A minibinder against an Rrf2 family transcriptional regulator

A phenylalanine on a helix of the target, an Rrf2 family transcriptional regulator, marked the site in this study. It formed a nonpolar patch with a proline and a tyrosine, bordered by arginines, a lysine and an aspartate. The structures and binding effects described here were all predicted by computation, and experiments might show otherwise.

Target sequence: MQISARGDYAVRAALSLATAYPALLSTQAIAAEQDMPRKFLEAVLADLRRAGIVRAQRGAEGGYTLARPPRDVTIGQVLRAVDGPLAGVRGLRPEETRYEGAAQNLPRLWVAVRAAVRQVVDEVSLAEMASGKLPGHVRKLIARPDAWEPR

Starting binder sequence: DELEIFSSNPGSDENYEKFEEFLRKQGIDDLSENELFELFAYFVERVRKNGGKFTLKDYEDFR

This is the structural model for those sequences.
Amino acid sequence: MQISARGDYAVRAALSLATAYPALLSTQAIAAEQDMPRKFLEAVLADLRRAGIVRAQRGAEGGYTLARPPRDVTIGQVLRAVDGPLAGVRGLRPEETRYEGAAQNLPRLWVAVRAAVRQVVDEVSLAEMASGKLPGHVRKLIARPDAWEPR
Amino acid sequence: DELEIFSSNPGSDENYEKFEEFLRKQGIDDLSENELFELFAYFVERVRKNGGKFTLKDYEDFR
């Protein structure tokens, strides 16, 4: 249920690219904007390139840009590109979990948790995130009285 | 037990090099790439919170 550090770095890199789209950004420019080591940035960019989310242009004036418009790339796609399936349970997909007795209904709960995560991260584009103009259902979640309570 | 003072821009390459040297001095040399991501992210937040310092106690609390 935690966003990994790799996932967090990947989303930050993707957002830098989204704001510059369709212009190319160097790794140096992205690293400076996001205050991240180039070693980590290069690792996440390789994952994003392999997933078809970014493209690289070679040469002295090369760099990275999104492979698709920012409105067509979701936060969930970026997270899956670096970490694989969301909301895993002990390395299993929710529907693959099995329990005995009193716990027999847990897989249904885990499926519902994954659905709730997807309802947020798969429904926010890089464009929406970069602009701050989030979808209405996401804004409703943020506006709940207890949303900002640490627990 | 060492206190080390790191420069501004805690996520920079310069601080990453200092972070790696700190790990080496403590004998920490078997972390996976994902563990390095997690520990370095923790390091950055501790440096921001503690005015540019990361200690052996901070590492022990992470574990």
């Amino acid at each position: 249920m935690q966003i990994s550090a790799r996932g967090d770095y990947a989303v930050r890199a993707a957002l830098s690219l989204a704001t510059a789209y369709p212009a190319l950004l160097s790794t140096q420019a992205i690293a400076a904007e996001q205050d991240m080591p180039r070693k980590f940035l290069e690792a996440v960019l390789a994952d994003l390139r392999r997933a078809g989310i970014v493209r690289a242009q070679r040469g002295a004036e090369g760099g990275y840009t999104l492979a698709r418009p920012p409105r067509d790339v979701t936060i969930g796609q970026v997270l899956r590109a670096v970490d694989g399936p969301l909301a895993g349970v002990r390395g299993l997909r929710p529907e693959e979990t099995r329990y005995e007795g009193a716990a027999q209904n847990l897989p249904r709960l885990w499926v519902a948790v994954r659905a709730a995560v997807r309802q947020v991260v798969d429904e926010v584009s890089l464009a929406e995130m970069a602009s701050g103009k989030l979808p209405g259902h996401v804004r409703k979640l943020i506006a709940r009285p207890d949303a900002w309570e640490p627990r | 037990d060492e206190l080390e003072i790191f420069s501004s821009n805690p996520g920079s390459d310069e601080n990453y090099e200092k972070f790696e040297e700190f790990l080496r001095k403590q004998g920490i040399d078997d972390l996976s790439e994902n563990e390095l991501f997690e520990l370095f992210a923790y390091f950055v937040e501790r440096v921001r919170k503690n005015g540019g310092k990361f200690t052996l106690k901070d590492y022990e609390d992470f574990r």

The binder's first helix placed Tyr16 on the patch, and its second added Phe37 and Phe40, all touching the target's own Phe40. Around them, binder Asp13, Glu20, Glu33 and Arg48 formed salt bridges with target Arg38, Lys39, Arg6 and Asp35, respectively. Each step mutated the working design, the best one so far, and was compared with it.

The first step changed binder asparagine 9 to leucine, at a loop position that grazed target Asp35. The ranking was essentially unchanged, and asparagine stayed. Leucine rested against Asp35, but a hydrocarbon probably had little to offer a carboxylate.

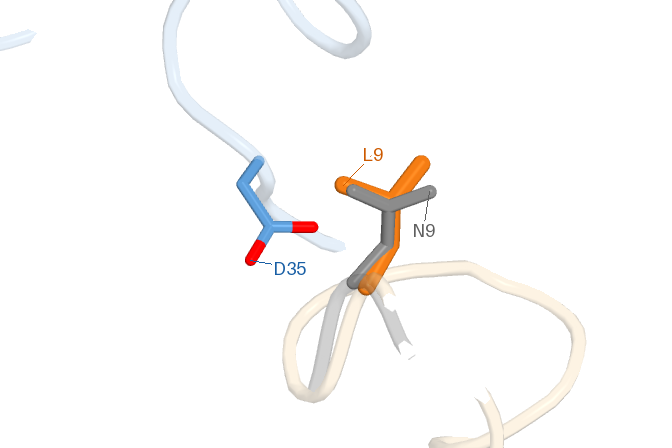
Asparagine 9 to leucine beside target Asp35, with the old side chain in gray, the new one in orange and target residues in blue. Dashes in these pictures mark polar contacts in a single prediction; some don't hold up in repeat predictions, and the text doesn't count them.

Next came phenylalanine 37 to methionine. The binder's ring had touched target Ala5, Arg6, Tyr9, Phe40, Ala43 and Val44. Predicted affinity increased, and Met37 entered the working design. Methionine reached only Arg6, Tyr9 and Phe40 of that set, suggesting that a flexible fit mattered more than breadth of contact.

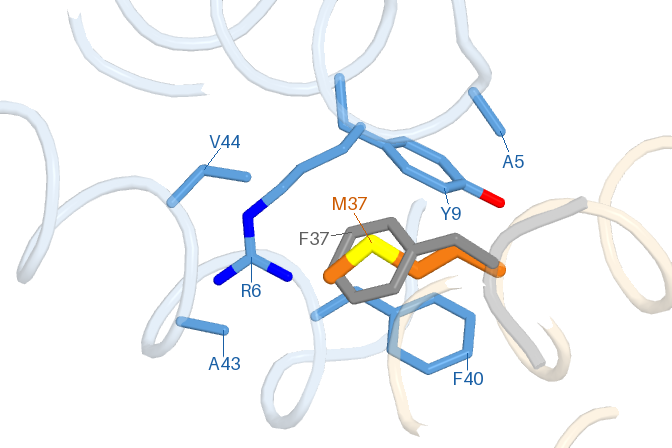
Phenylalanine 37 to methionine among target Ala5, Arg6, Tyr9, Phe40, Ala43 and Val44.

Tyrosine 16 to methionine, methionine 37 to tyrosine and phenylalanine 40 to tryptophan were then combined, replacing binder residues that surrounded target Phe40. The variant ranked far lower. Met16 lacked the old contact with target Lys39, although Tyr37 hydrogen-bonded to the backbone of target Phe40 and Trp40 to target Tyr9. The larger rings may have crowded the patch, but the mutations' effects could not be separated.

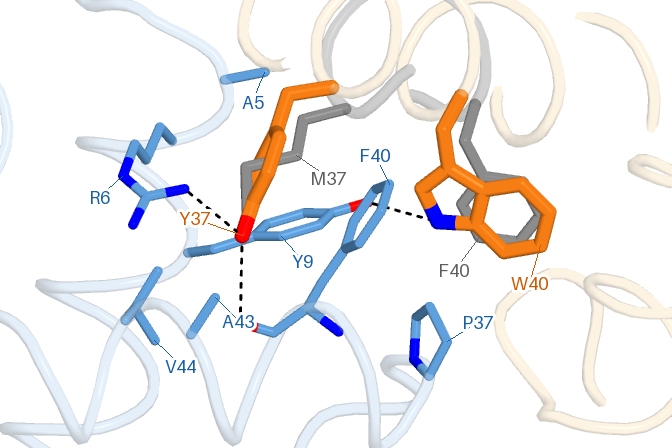
Methionine 37 to tyrosine and phenylalanine 40 to tryptophan near target Arg6, Tyr9, Pro37 and Phe40.

Asparagine 9 to lysine, near target Asp35, was paired with tyrosine 16 to phenylalanine, where the ring lay against target Pro37, Lys39 and Phe40. The result was a predicted gain, and both were kept. Lys9 leaned on Asp35 and hydrogen-bonded to the backbone of target Ala32, while Phe16 preserved the ring's contacts. Either lysine's reach or the removal of a dispensable hydroxyl could have helped.

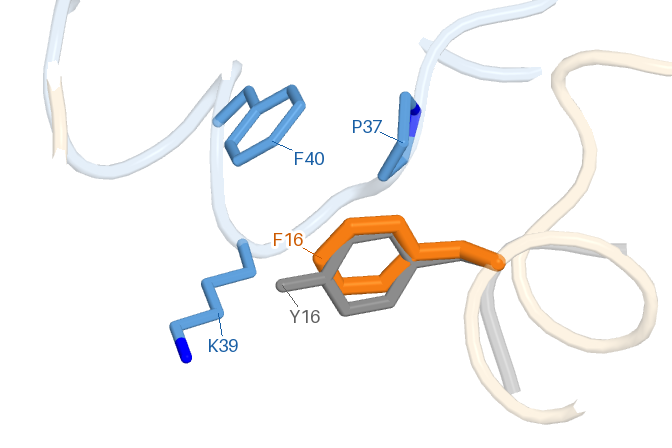
Tyrosine 16 to phenylalanine against target Pro37, Lys39 and Phe40.

The following step changed binder glutamate 4 to threonine in the strand, with asparagine 15 to threonine and glutamine 26 to histidine in the first helix. None of the old residues touched the target consistently. The variant ranked higher and became the working design. The new residues made no lasting contact either, so the interface did not explain the gain.

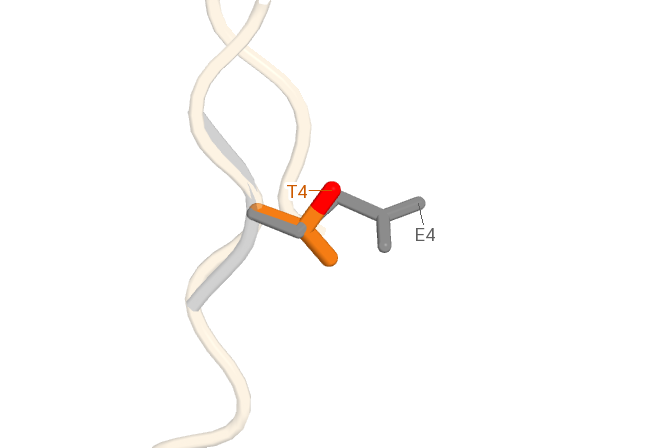
Glutamate 4 to threonine, with no target residue near enough to draw.

Glycine 11 to methionine, aspartate 13 to tyrosine and arginine 48 to tyrosine came together. The binder's Gly11 backbone and Arg48 side chain had held target Asp35, and Asp13 had held target Arg38. Predicted affinity decreased sharply. Met11 kept the backbone hydrogen bond, but neither tyrosine engaged the target, and binder Lys9 left Asp35. The missing salt bridges were a likely cause.

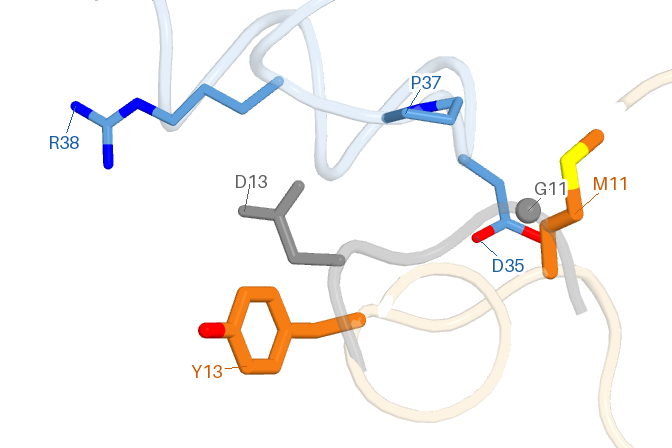
Glycine 11 to methionine and aspartate 13 to tyrosine near target Asp35, Pro37 and Arg38.

Another step combined phenylalanine 16 to methionine, glutamate 33 to arginine and arginine 48 to tyrosine, replacing a ring on the patch and the partners of target Arg6 and Asp35. A large predicted loss followed. Met16 missed target Lys39, Arg33 lay against target Ala43, and Tyr48 found no partner. Binder Lys9, Ser12 and Asp13 also lost contacts, so a broad weakening of the polar border probably contributed.

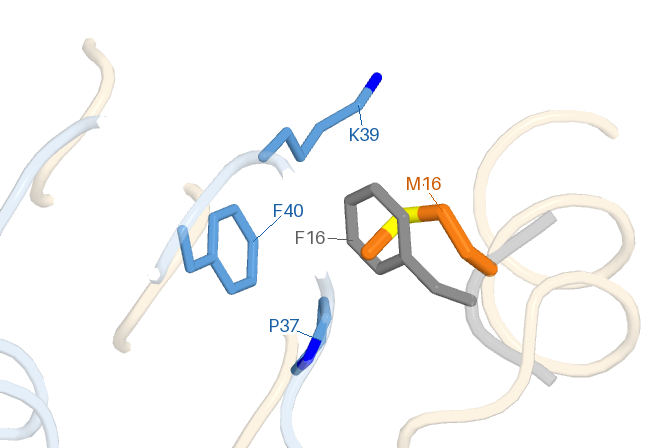
Phenylalanine 16 to methionine beside target Pro37, Lys39 and Phe40.

Glycine 11 to isoleucine, aspartate 13 to tryptophan and methionine 37 to glutamine altered binder residues that met target Asp35, Arg38 and the nonpolar patch, respectively. This design ranked far lower. No reliable bound arrangement emerged, leaving its contacts unknown. Removing a charge pair while making the patch contact more polar was plausibly costly.

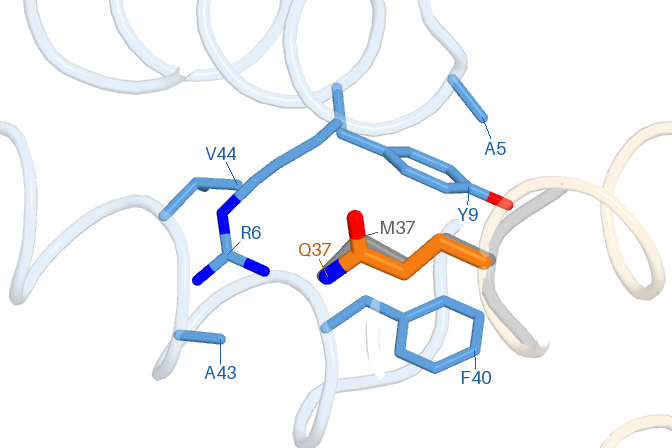
Methionine 37 to glutamine, overlaid on the working design's pose, near target Arg6, Tyr9 and Phe40.

Glycine 11 to tryptophan accompanied phenylalanine 16 to aspartate. The glycine had bonded to target Asp35, and the ring had covered target Pro37, Lys39 and Phe40. The pair was predicted to be very harmful. Trp11 lay along target Asp35, Met36 and Pro37, but hydrogen bonds from binder positions 11 to 13 disappeared, and Asp16 only brushed Lys39. Both a displaced loop and an uncovered patch may have mattered.

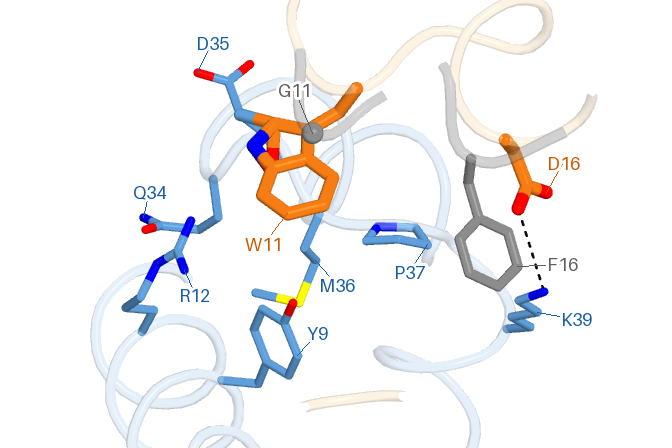
Glycine 11 to tryptophan and phenylalanine 16 to aspartate near target Asp35, Met36, Pro37 and Lys39.

Leucine 36 to methionine changed a residue of the binder's second helix that touched target Phe40. It was predicted to be harmless but no better, so leucine remained. Methionine made the same contact and apparently served equally well, although binder Phe16 slipped off target Lys39.

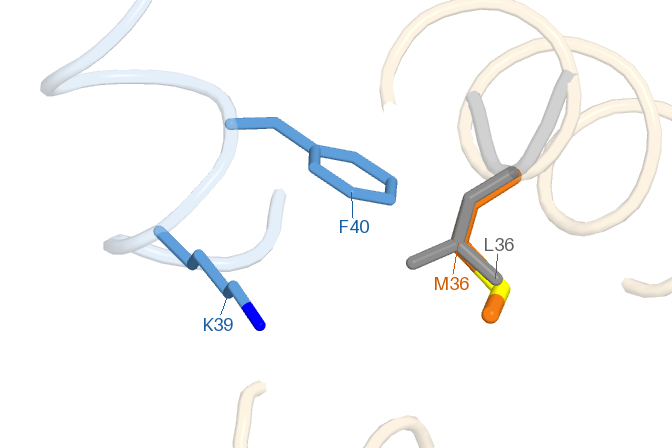
Leucine 36 to methionine beside target Lys39 and Phe40.

In the same helix, phenylalanine 40 to tyrosine was joined by alanine 41 to leucine. The ring had rested on target Pro37 and Phe40, while the alanine scarcely reached target Ala5 and Tyr9. Predicted affinity decreased. Tyr40 kept the ring's contacts and Leu41 settled against Ala5 and Tyr9, but binder Ser12 lost its hydrogen bond and Asp13 its salt bridge. The added bulk may have shifted the binder.

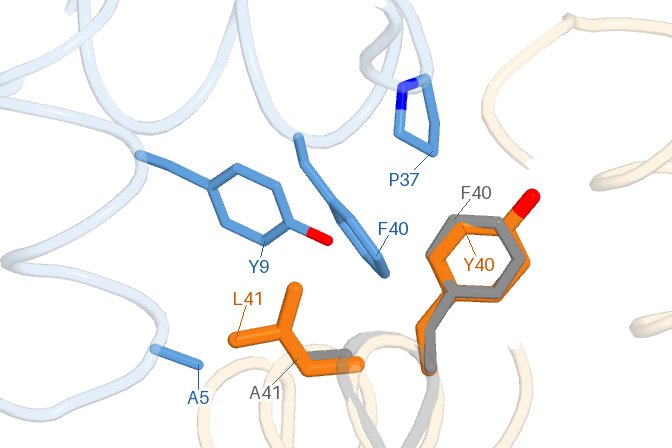
Phenylalanine 40 to tyrosine and alanine 41 to leucine near target Ala5, Tyr9, Pro37 and Phe40.

Glycine 11 to valine was made alone, where the binder's backbone hydrogen-bonded to target Asp35. The predicted loss was large. Valine touched Asp35, but the bonds from binder positions 11 and 12 vanished, as did the Lys9 contact. A side chain branching so near the backbone probably disturbed a loop shape that glycine adopted easily.

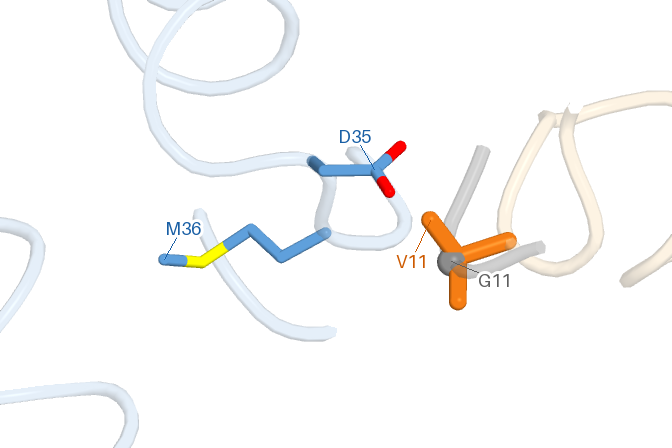
Glycine 11 to valine beside target Asp35 and Met36.

Methionine 37 to leucine was then paired with phenylalanine 40 to tryptophan. Between them, the old binder residues had covered target Arg6, Tyr9, Pro37 and Phe40. The variant ranked far lower. Leu37 added target Ala5 and Trp40 hydrogen-bonded to Tyr9, yet binder Glu20 and Glu33 lost their salt bridges. The new shapes may have changed how the helices sat on the target.

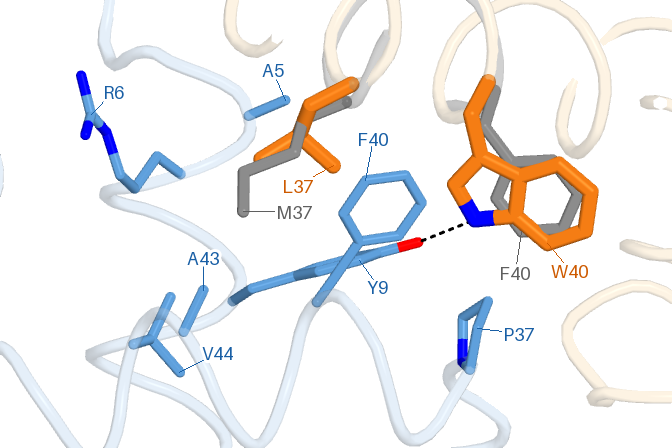
Methionine 37 to leucine and phenylalanine 40 to tryptophan near target Ala5, Arg6, Tyr9, Pro37 and Phe40.

Phenylalanine 16 to tryptophan, glutamate 20 to lysine and glutamate 33 to lysine replaced a binder ring on the patch and the partners of target Lys39 and Arg6. This combination ranked lower. Trp16 still touched target Pro37 and Phe40, but the glutamates' salt bridges were gone, along with that of binder Asp13. Lysines were probably ill suited to these positively charged neighbors.

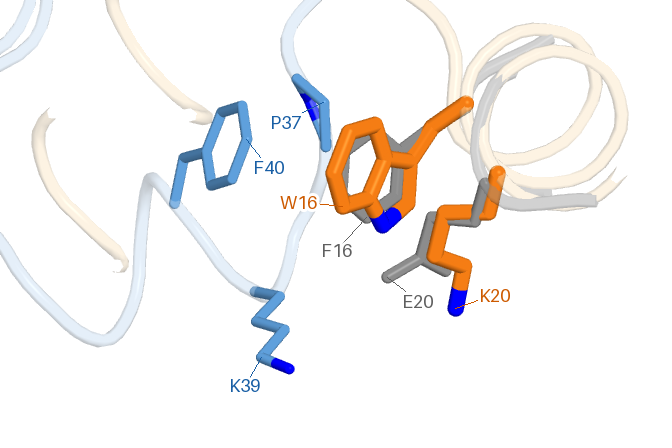
Phenylalanine 16 to tryptophan and glutamate 20 to lysine near target Pro37, Lys39 and Phe40.

Lysine 9 to phenylalanine, aspartate 13 to glutamate and phenylalanine 16 to arginine changed the binder's contacts with target Asp35, Arg38 and the patch, respectively. Predicted affinity decreased greatly. The variant could not be placed on the target with confidence. A charge facing the nonpolar patch was one possible cause, but no contacts were available to support it.

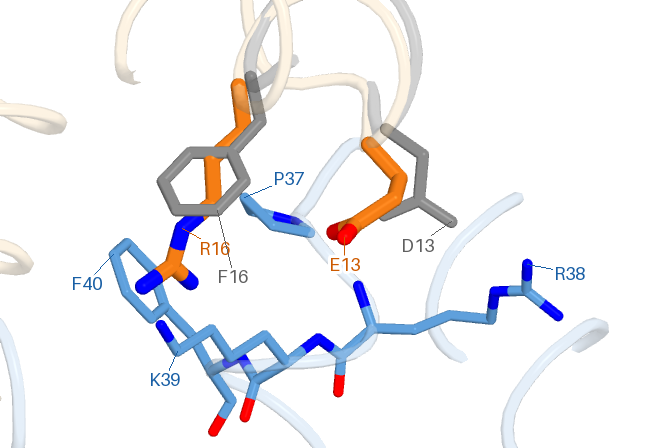
Aspartate 13 to glutamate and phenylalanine 16 to arginine, overlaid on the working design's pose, near target Pro37, Arg38, Lys39 and Phe40.

Proline 10 to tyrosine altered a binder loop residue that lightly touched target Asp35. The ranking held about level, and proline was retained. The Tyr10 backbone hydrogen-bonded to Asp35 while binder Lys9 lost contact there, perhaps an even exchange.

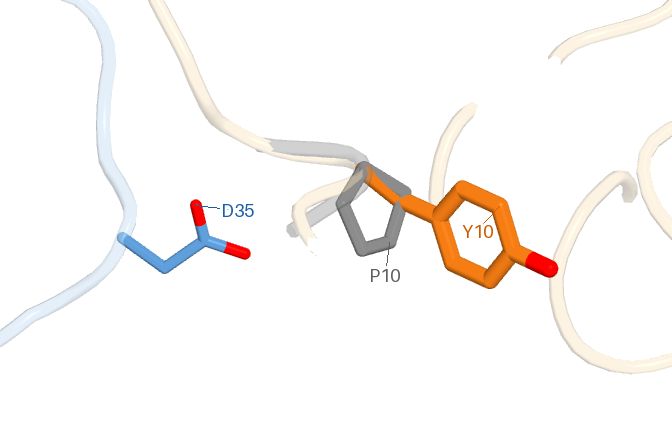
Proline 10 to tyrosine beside target Asp35.

Further along the loop, serine 12 to tyrosine replaced a residue whose backbone bonded to target Asp35. It was predicted to be strongly harmful. Tyr12 only skimmed Asp35, binder Lys9 left it, and binder Asp13 no longer lay against target Arg38. The ring was probably too large for the loop to stay seated.

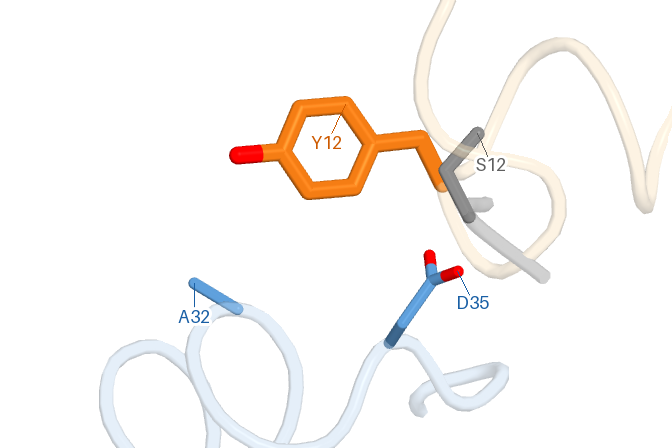
Serine 12 to tyrosine near target Ala32 and Asp35.

Methionine 37 to leucine was also made alone, at the binder's contact with target Arg6, Tyr9 and Phe40. It brought a large predicted loss. Leucine kept those contacts and added target Ala5, and binder Glu38 gained a hydrogen bond to the Arg6 backbone. However, binder Glu20 and Glu33 lost their salt bridges, and Asn34 its bond to Arg6. Leucine thus sufficed for a loss without Trp40, perhaps because its branched chain could not adapt as methionine did.

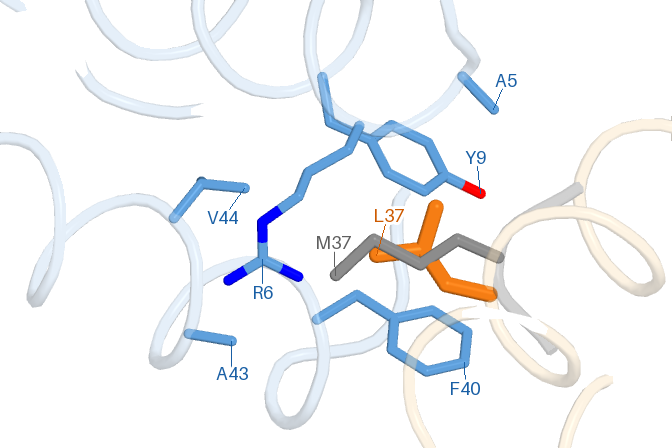
Methionine 37 to leucine among target Ala5, Arg6, Tyr9, Phe40, Ala43 and Val44.

The best design overall carried Thr4, Lys9, Thr15, Phe16, His26 and Met37. It ranked far higher than the start, and its interface was predicted with confidence.

Final binder sequence: DELTIFSSKPGSDETFEKFEEFLRKHGIDDLSENELMELFAYFVERVRKNGGKFTLKDYEDFR

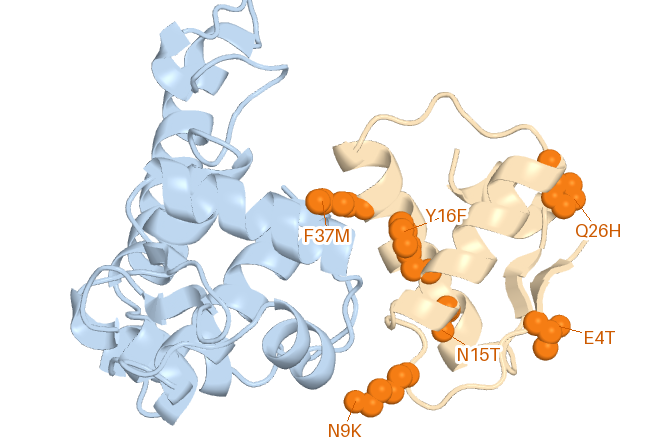
The final complex, with the target in pale blue, the binder in pale orange and side chains that differ from the start as orange spheres.

The predictions favored a binder that covered target Phe40 and its neighbors with nonpolar side chains: phenylalanines at 16 and 40, flexible methionine at 37, and leucine or methionine at 36. Around these, the favored design matched charges, setting Asp13, Glu20 and Glu33 against target Arg38, Lys39 and Arg6, and Arg48 against target Asp35, although these positions were only mutated in combinations. Binder Asn34 and Glu38 added hydrogen bonds to target Arg6 and Ala5, while small Gly11 and Ser12 presented their backbones to Asp35, with Lys9 alongside. The predictions disfavored bulk at 11 or 12, leucine at 37, and combinations that put charge at 16, enlarged the ring at 40 or removed the charge pairs. Extra nonpolar contact did not pay when the surrounding polar contacts were lost.